The starting design was a 90-residue helical minibinder, modelled with its first and third helices lying across the β-strands of a DUF3870 domain-containing protein from Clostridiaceae. All structures and binding outcomes described here were computed, and none was measured in the laboratory.

Target sequence: MGVIELYKNQVFLTGYAKLPEGITARELYGVVALAMTVDKCTGEILDVEPTLSTYLGRTFVKELLVGEKISDLNQLEMKVKKHYFGSAKKAILTTIKMCHKNFSKINGKLV

Starting binder sequence: NNSEDADQEFLQEVQRQRSEIAQQITKRVIRQWRRASAAGREKLLREVYKEIYRRIRKIAKKMPNVTEYGILAAVSLTFHRVRNALEASQ

This is the structural model for those sequences.
Amino acid sequence: MGVIELYKNQVFLTGYAKLPEGITARELYGVVALAMTVDKCTGEILDVEPTLSTYLGRTFVKELLVGEKISDLNQLEMKVKKHYFGSAKKAILTTIKMCHKNFSKINGKLV
Amino acid sequence: NNSEDADQEFLQEVQRQRSEIAQQITKRVIRQWRRASAAGREKLLREVYKEIYRRIRKIAKKMPNVTEYGILAAVSLTFHRVRNALEASQ
């Protein structure tokens, strides 16, 4: 992540969720987190960092979401439900909902 | 203005710092990582995790109402940055 990209109409969003049964610190203590950078104006997801244990899982989730709009929660959830069958599926969906909610706060200021 | 809002403010603050934290830790341990056995690498990652946890809690102490889950999320994101950088150095 370059310094310039955070200054160019991008926002940083995060979500986190419990996993059923975590192990040691290497397994992130039973929590999945997901960070993304999003174009503030368009809502386009530019990068995604899920804290999944495998490179393949991290890359797959990133590829599902990059290029989509964080504002379109239904589309994001549909893609995850249709294509991602890892054990963290529910946690990933929760993290995406949190990012969506936080994006809405930035643009619409939740009451 | 609930605990989720407090955690999100905290995670924004950690984002401002975590690249530097991750880079400092990676720089310090990368030579040892490259030379280590699989068991040595496991031990090194446990030490890295403990240091990240300590640094992240120090940030959390300066901020109100941060939950343990918010702390663990910040630790996880920072730890994955270090682990990914070490693995990419192979």
């Amino acid at each position: 992540m370059g310094v310039i990209e955070l200054y160019k109409n991008q926002v940083f969003l995060t979500g986190y969720a419990k996993l059923p049964e975590g192990i040691t610190a290497r397994e992130l203590y039973g929590v999945v987190a997901l960070a993304m950078t999003v174009d503030k104006c368009t809502g386009e997801i530019l990068d995604v960092e899920p804290t999944l244990s495998t490179y393949l899982g991290r890359t797959f989730v990133k590829e599902l979401l990059v290029g989509e709009k964080i504002s379109d929660l239904n589309q994001l959830e549909m893609k995850v439900k249709k294509h991602y069958f890892g054990s963290a599926k529910k946690a990933i969906l929760t993290t995406i909902k949190m990012c969506h909610k936080n994006f809405s706060k930035i643009n619409g200021k939740l009451v | 203005n609930n605990s989720e809002d407090a955690d999100q403010e905290f995670l924004q603050e950690v984002q401002r710092q975590r690249s530097e934290i991750a880079q400092q830790i990676t720089k310090r341990v990368i030579r040892q990582w490259r030379r280590a056995s699989a068991a040595g690498r496991e031990k090194l990652l446990r030490e890295v995790y403990k240091e990240i946890y300590r640094r992240i809690r120090k940030i959390a102490k300066k901020m109100p109402n941060v939950t343990e889950y918010g702390i663990l999320a910040a630790v996880s994101l920072t730890f994955h940055r270090v682990r990914n950088a070490l693995e990419a150095s192979q």

Binder helix 1 ran over target strand residues Phe12, Thr14 and Tyr16 and reached the target helix bearing Met98, Lys101, Asn102 and Lys105. Binder helix 3 covered target Tyr16, Val31, Ala33, Ala35 and Thr51 and formed salt bridges with Glu49 and Arg58. Each round edited the working design, the best binder up to that point.

In round 1, E4I and R18Y together seemed to strongly disfavor complex formation relative to the starting design. In helix 1, binder Glu4 had packed on target Met98 and paired with Lys101, while binder Arg18 had paired with target Glu49. Ile4 only grazed target Asn102 and Lys105, and Tyr18 only grazed Phe12. Losing the salt bridges was a plausible cause, although the edits were not separated.

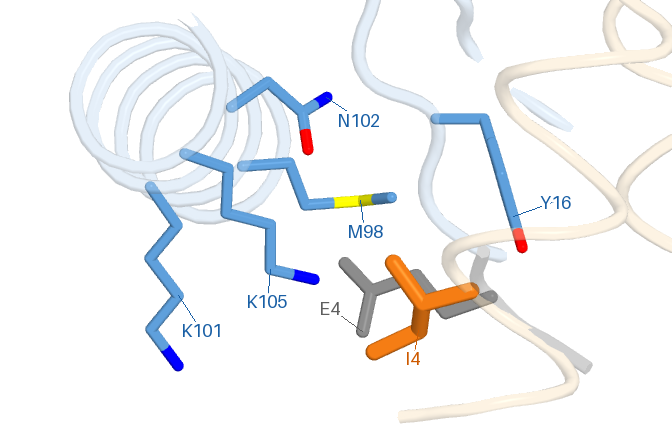
E4I near target Met98, Lys101, Asn102 and Lys105, with the old side chain in gray, the new one in orange and target residues in blue. Throughout, dashed lines are the polar contacts of just the one model drawn; the text goes by what most predictions agree on, which may be fewer bonds.

Applied in round 2, D7F was predicted to be highly detrimental to binding. Asp7, in binder helix 1, had lain against target Tyr16 and hydrogen-bonded to it. The variant could not be placed reliably on the target. Phenylalanine lacks a hydrogen-bond acceptor and is much bulkier, either of which may have mattered.

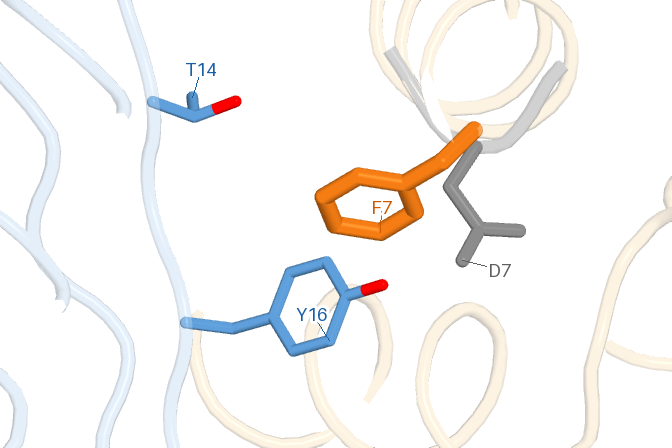
D7F with target Thr14 and Tyr16.

Round 3 combined Q8L and L77E, a large predicted regression. Binder Gln8 had hydrogen-bonded to the backbone and side chain of target Thr14 and to Asn102, and binder Leu77 had covered target Ala33, Ala35 and Thr51. No dependable binding mode emerged. Removing the amide or placing a charge on this largely nonpolar patch could each have been responsible.

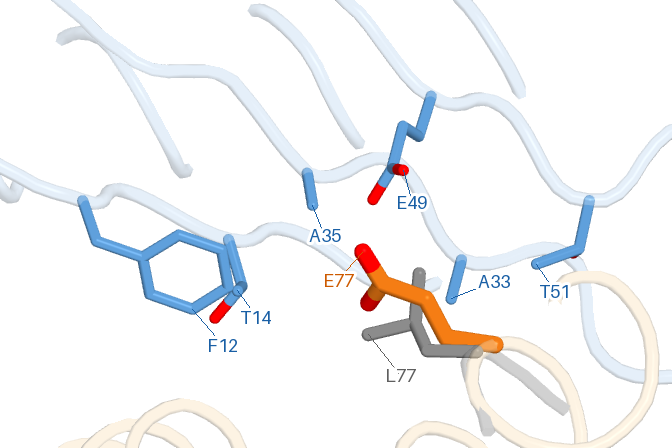
L77E, with the variant laid onto the earlier design's pose, near target Ala33, Ala35, Glu49 and Thr51.

In round 4, R46Q seemed to leave complex formation unaffected. Neither arginine nor glutamine at this helix 2 position held a steady contact with the target. Binder Tyr49 came to rest on target Tyr29 without evident benefit, and the edit was not kept.

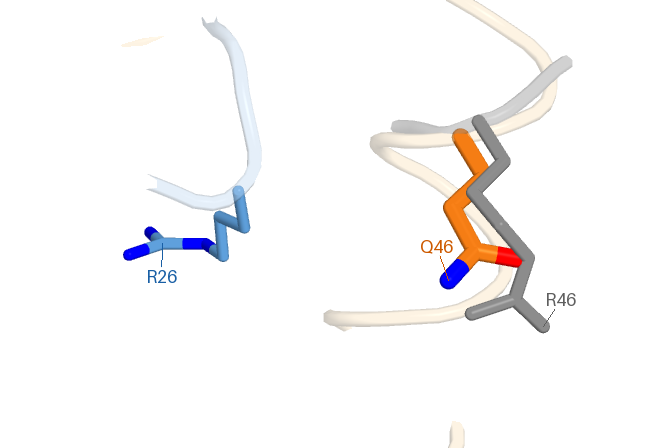
R46Q with target Arg26.

Applied in round 5, Y69L was predicted to be beneficial for binding, and it entered the working design. In helix 3, Tyr69 had contacted target Tyr16, Lys18 and Val31, with a hydrogen bond to Lys18. Leu69 retained Tyr16 and Val31, suggesting that a smaller aliphatic side chain suited this surface and that the hydrogen bond was dispensable. Binder Tyr49 again met target Tyr29, but that contact had brought no gain in round 4.

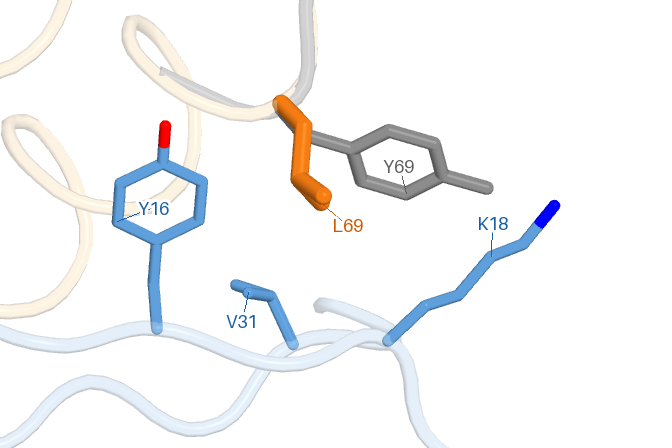
Y69L with target Tyr16, Lys18 and Val31.

Round 6 introduced V29H, with essentially no predicted change from the working design. This helix 1 position had no persistent target contact as valine or histidine. Packing between binder Gln12 and target Phe12, present in the working design, lapsed without apparent cost. Val29 was retained.

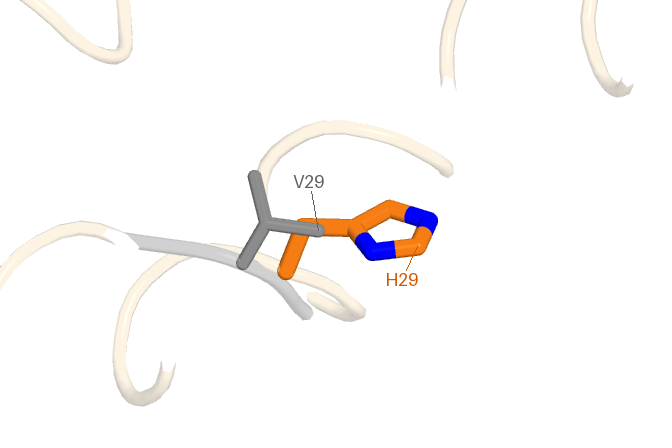
V29H, with no target residue close enough to be drawn.

In round 7, L11R with R46S seemed to strongly disfavor complex formation. Leu11, in helix 1, had sat on target Thr14 and Tyr16, whereas binder Arg46 had made no lasting contact. The variant's placement was uncertain. A long, charged side chain in the leucine's packing site was the likelier cause, though it was not tested alone.

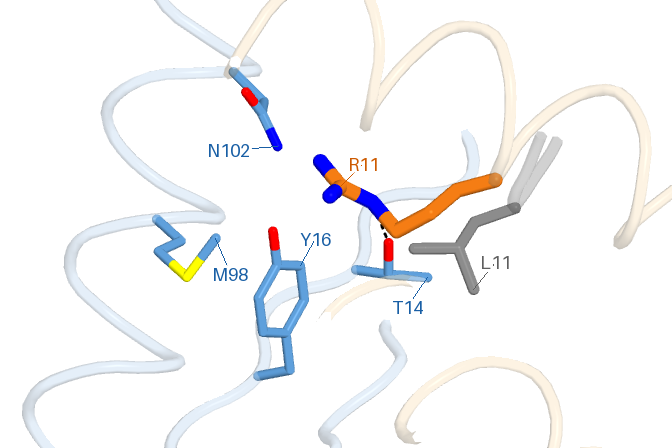
L11R with target Thr14, Tyr16, Met98 and Asn102.

Applied in round 8, R46T was predicted to be neutral for binding. Threonine, like arginine and glutamine, did not steadily engage the target, consistent with a position outside the interface. The working design was unchanged.

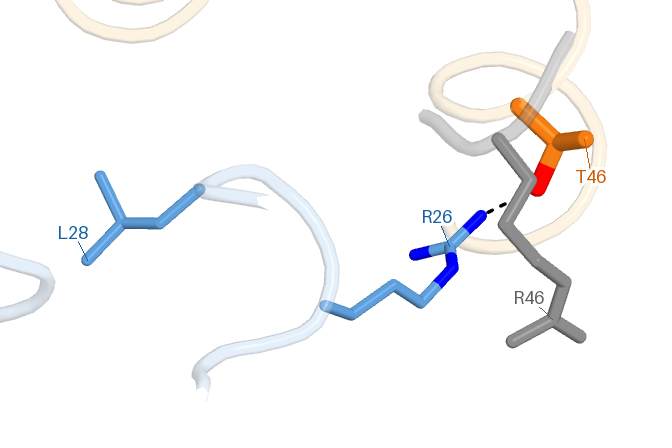
R46T with target Arg26 and Leu28.

Round 9 paired Q8H with Q12E, a predicted regression. Binder Gln8 and Gln12 had hydrogen-bonded to the backbone of target Thr14 and Phe12, respectively. His8 only brushed target Thr14 and Asn102, Glu12 only brushed Phe12, and binder Glu4 left target Met98. Glutamine can both donate and accept hydrogen bonds at the end of a flexible chain, which probably suited this exposed strand backbone. The contribution of each edit was unresolved.

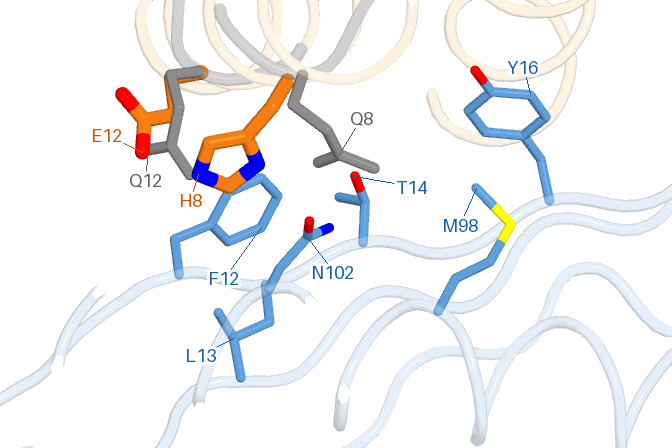
Q8H and Q12E with target Phe12, Thr14, Met98 and Asn102.

In round 10, S76Q and R83L, both in helix 3, seemed to favor complex formation and were carried forward. Binder Ser76 had simply rested on target Thr51. The longer Gln76 kept that contact and added hydrogen bonds to the backbone of target Leu28 and Val31. Binder Arg83 had stood close to the like charge of target Arg58, which the neutral Leu83 barely reached. The new bonds, relief of repulsion, or both could have accounted for the gain.

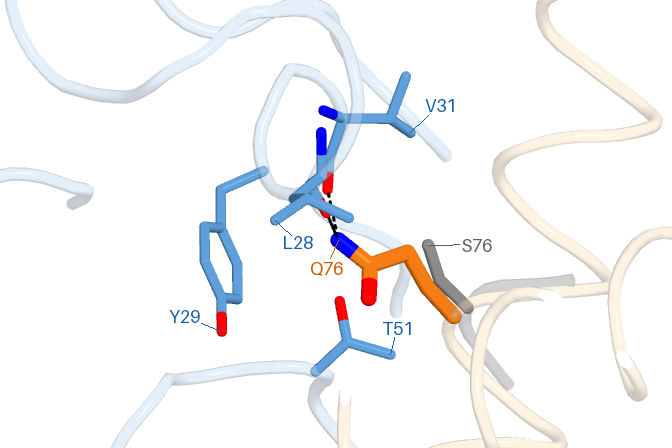
S76Q with target Leu28, Tyr29, Val31 and Thr51.

Applied in round 11, Q12T was predicted to be detrimental to binding. Binder Gln12 had both packed against target Phe12 and bonded to its backbone, whereas Thr12 made only glancing contact. Binder Leu69 also lost its packing on target Val31. Threonine, although polar, was probably too short to stand in for glutamine.

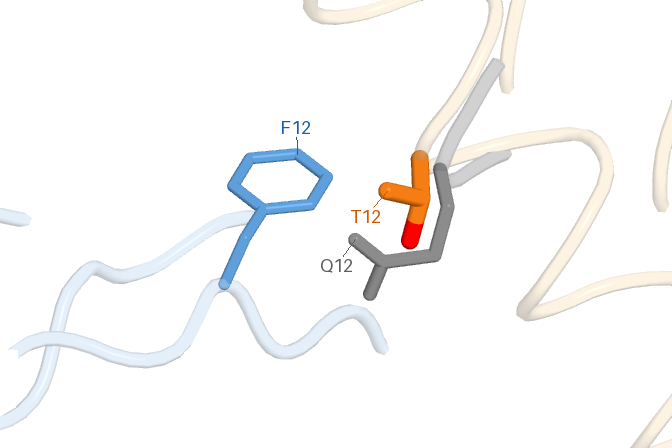
Q12T with target Phe12.

Round 12 introduced L69I, with no appreciable predicted change. Isoleucine covered target Tyr16, Lys18 and Val31, as leucine did in the current working design, and binder Gln76 gained packing on target Tyr29. The site appeared to accept either aliphatic isomer, and Leu69 was retained.

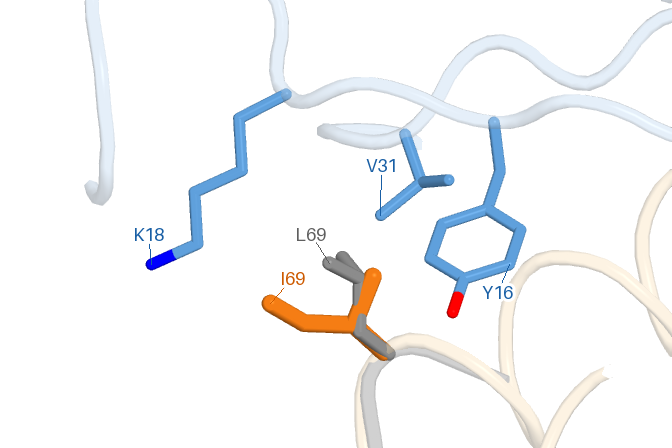
L69I with target Tyr16, Lys18 and Val31.

In round 13, Q12V seemed to disfavor complex formation. Binder Val12 lost the packing and backbone hydrogen bond to target Phe12 and only skimmed target Val3. A short branched side chain thus appeared inadequate here whether polar or nonpolar.

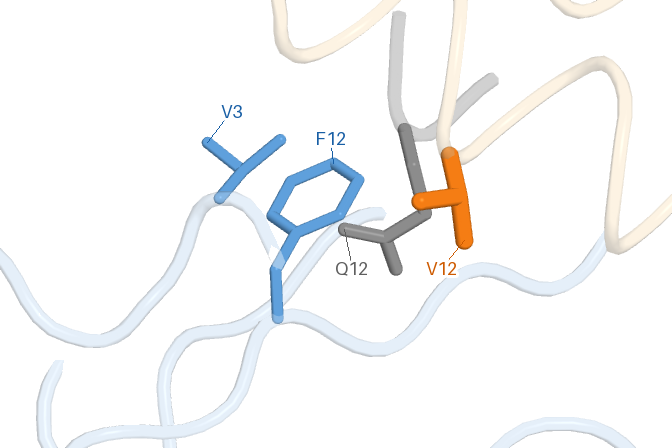
Q12V with target Val3 and Phe12.

Applied in round 14, E4D and Q12N were together predicted to be detrimental to binding. Each kept the functional group but removed a methylene. Binder Asp4 lost the packing on target Met98 and the salt bridge, remaining only marginally in contact with Tyr16 and Lys101. Binder Asn12 scarcely reached target Phe12. Length appeared to matter at one or both positions.

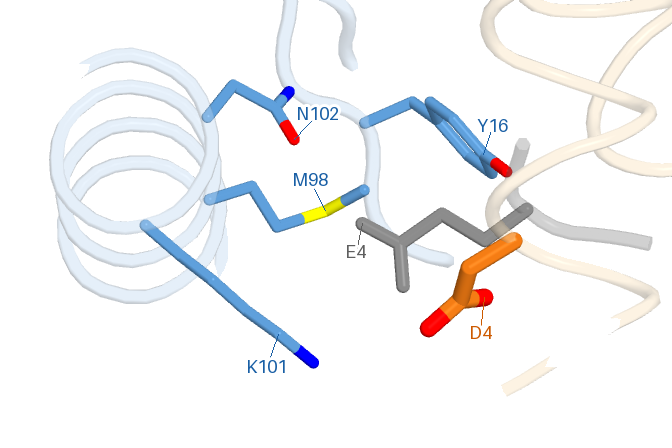
E4D with target Tyr16, Met98, Lys101 and Asn102.

Round 15 introduced L11Y, a large predicted regression. Binder Leu11 had packed on target Thr14 and Tyr16, whereas Tyr11 lay on Phe12 and Thr14 and hydrogen-bonded to the latter. Binder Asp7 lost its hold on target Tyr16, and binder Glu4 its packing on target Met98. The larger ring probably displaced helix 1, at a cost its new hydrogen bond did not offset.

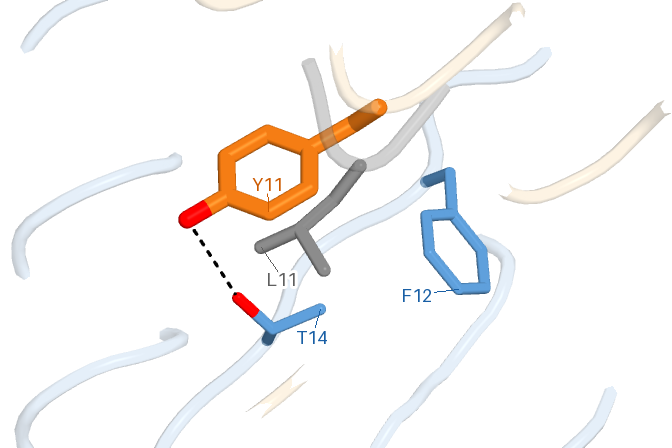
L11Y, with the old binder laid onto the new pose, near target Phe12 and Thr14.

In round 16, H80T seemed to favor complex formation and joined the working design. His80, in helix 3, had packed against target Thr51 and Arg58, while Thr80 made only light contact with Pro50, Thr51 and Arg58. The contacts did not explain the gain, although a smaller residue may have eased crowding.

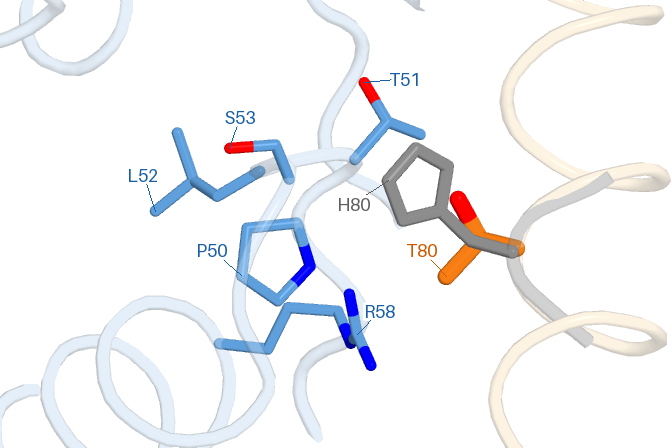
H80T with target Pro50, Thr51, Ser53 and Arg58.

Applied in round 17, T80Q was predicted to be detrimental to binding. In place of threonine's light contacts, binder Gln80 packed on target Arg58, and binder Leu72 lost its contact with target Tyr29. Both larger residues examined at position 80 therefore fared worse than threonine, consistent with limited room.

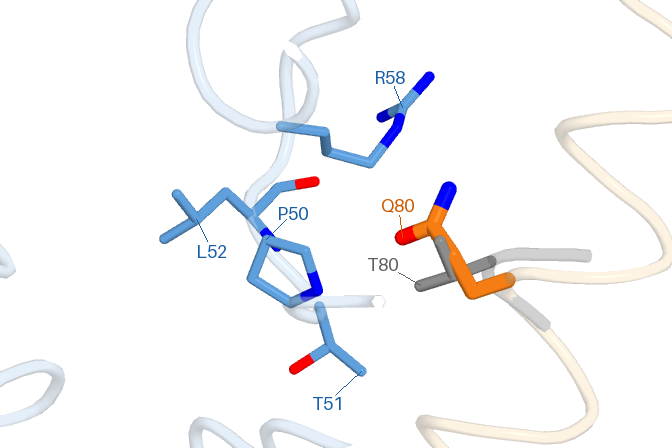
T80Q with target Pro50, Thr51, Leu52 and Arg58.

Round 18 combined E4Y and R81K, a predicted regression. Binder Tyr4 still packed on target Met98 but exchanged the Lys101 salt bridge for a hydrogen bond to Asn102. Binder Lys81 preserved arginine's salt bridge to target Glu49, while binder Leu72 again left target Tyr29. The lost charge at position 4 was a possible cause, but an effect of the lysine could not be excluded.

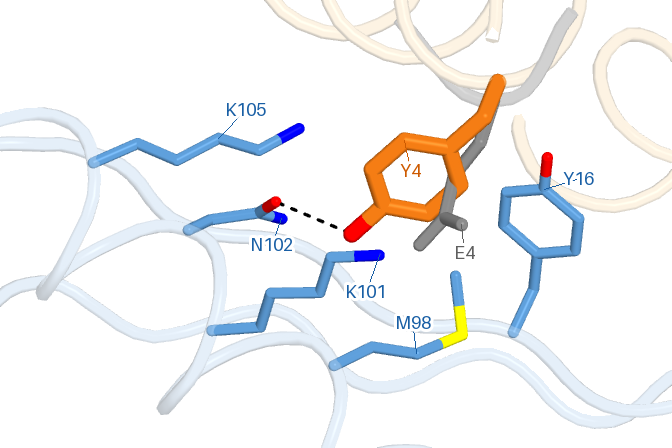
E4Y with target Met98, Lys101, Asn102 and Lys105.

In round 19, Q15N and N84S seemed to leave complex formation unaffected and were not adopted. Binder Asn15 packed on target Phe12 as glutamine had. Binder Ser84 gave up asparagine's hydrogen bond to target Arg58, while binder Thr80 gained packing on target Thr51. Both positions appeared tolerant of shortening, unless their effects cancelled.

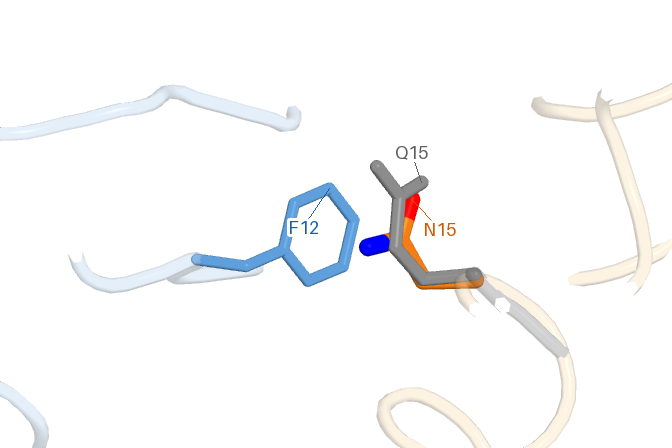
Q15N with target Phe12.

The best design overall carried Y69L, S76Q, H80T and R83L, all in helix 3. It had a confidently modelled interface and was predicted to bind far better than the starting design.

Final binder sequence: NNSEDADQEFLQEVQRQRSEIAQQITKRVIRQWRRASAAGREKLLREVYKEIYRRIRKIAKKMPNVTELGILAAVQLTFTRVLNALEASQ

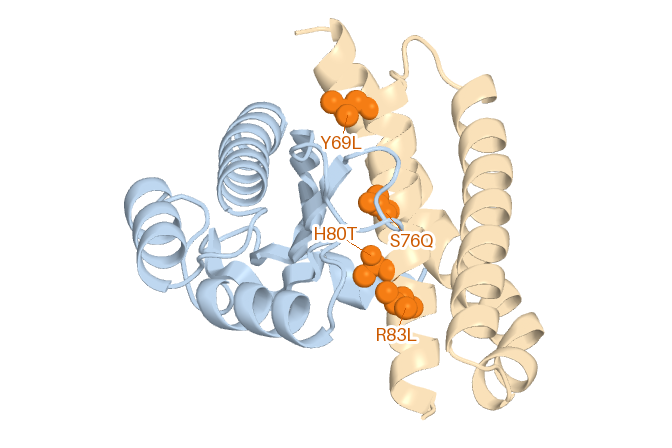
The final complex, with the target in pale blue, the binder in pale orange and the side chains that differ from the start as orange spheres.

Along binder helix 1, the predictions favored Asp7 against target Tyr16, a compact hydrophobic Leu11 over target Thr14 and Tyr16, and a full-length Gln12 reaching the backbone of target Phe12. Paired edits gave less direct support for binder Gln8 at target Thr14, Glu4 at target Lys101 and Arg18 at target Glu49. Along helix 3, they favored leucine or isoleucine at position 69, on target Tyr16 and Val31, and a small threonine at position 80. Binder Gln76, bonded to the target backbone, was favored jointly with an uncharged residue at position 83 beside target Arg58. Binder Leu77 remained on the target's alanine patch, and Asp5, Arg81 and Glu87 kept salt bridges to target Lys105, Glu49 and Arg58, although none was edited alone. The predictions argued against bulky aromatics at binder positions 7 and 11, shorter side chains at 12 and larger ones at 80, and, more tentatively, against charges at 11 and 77 or loss of the glutamate at 4.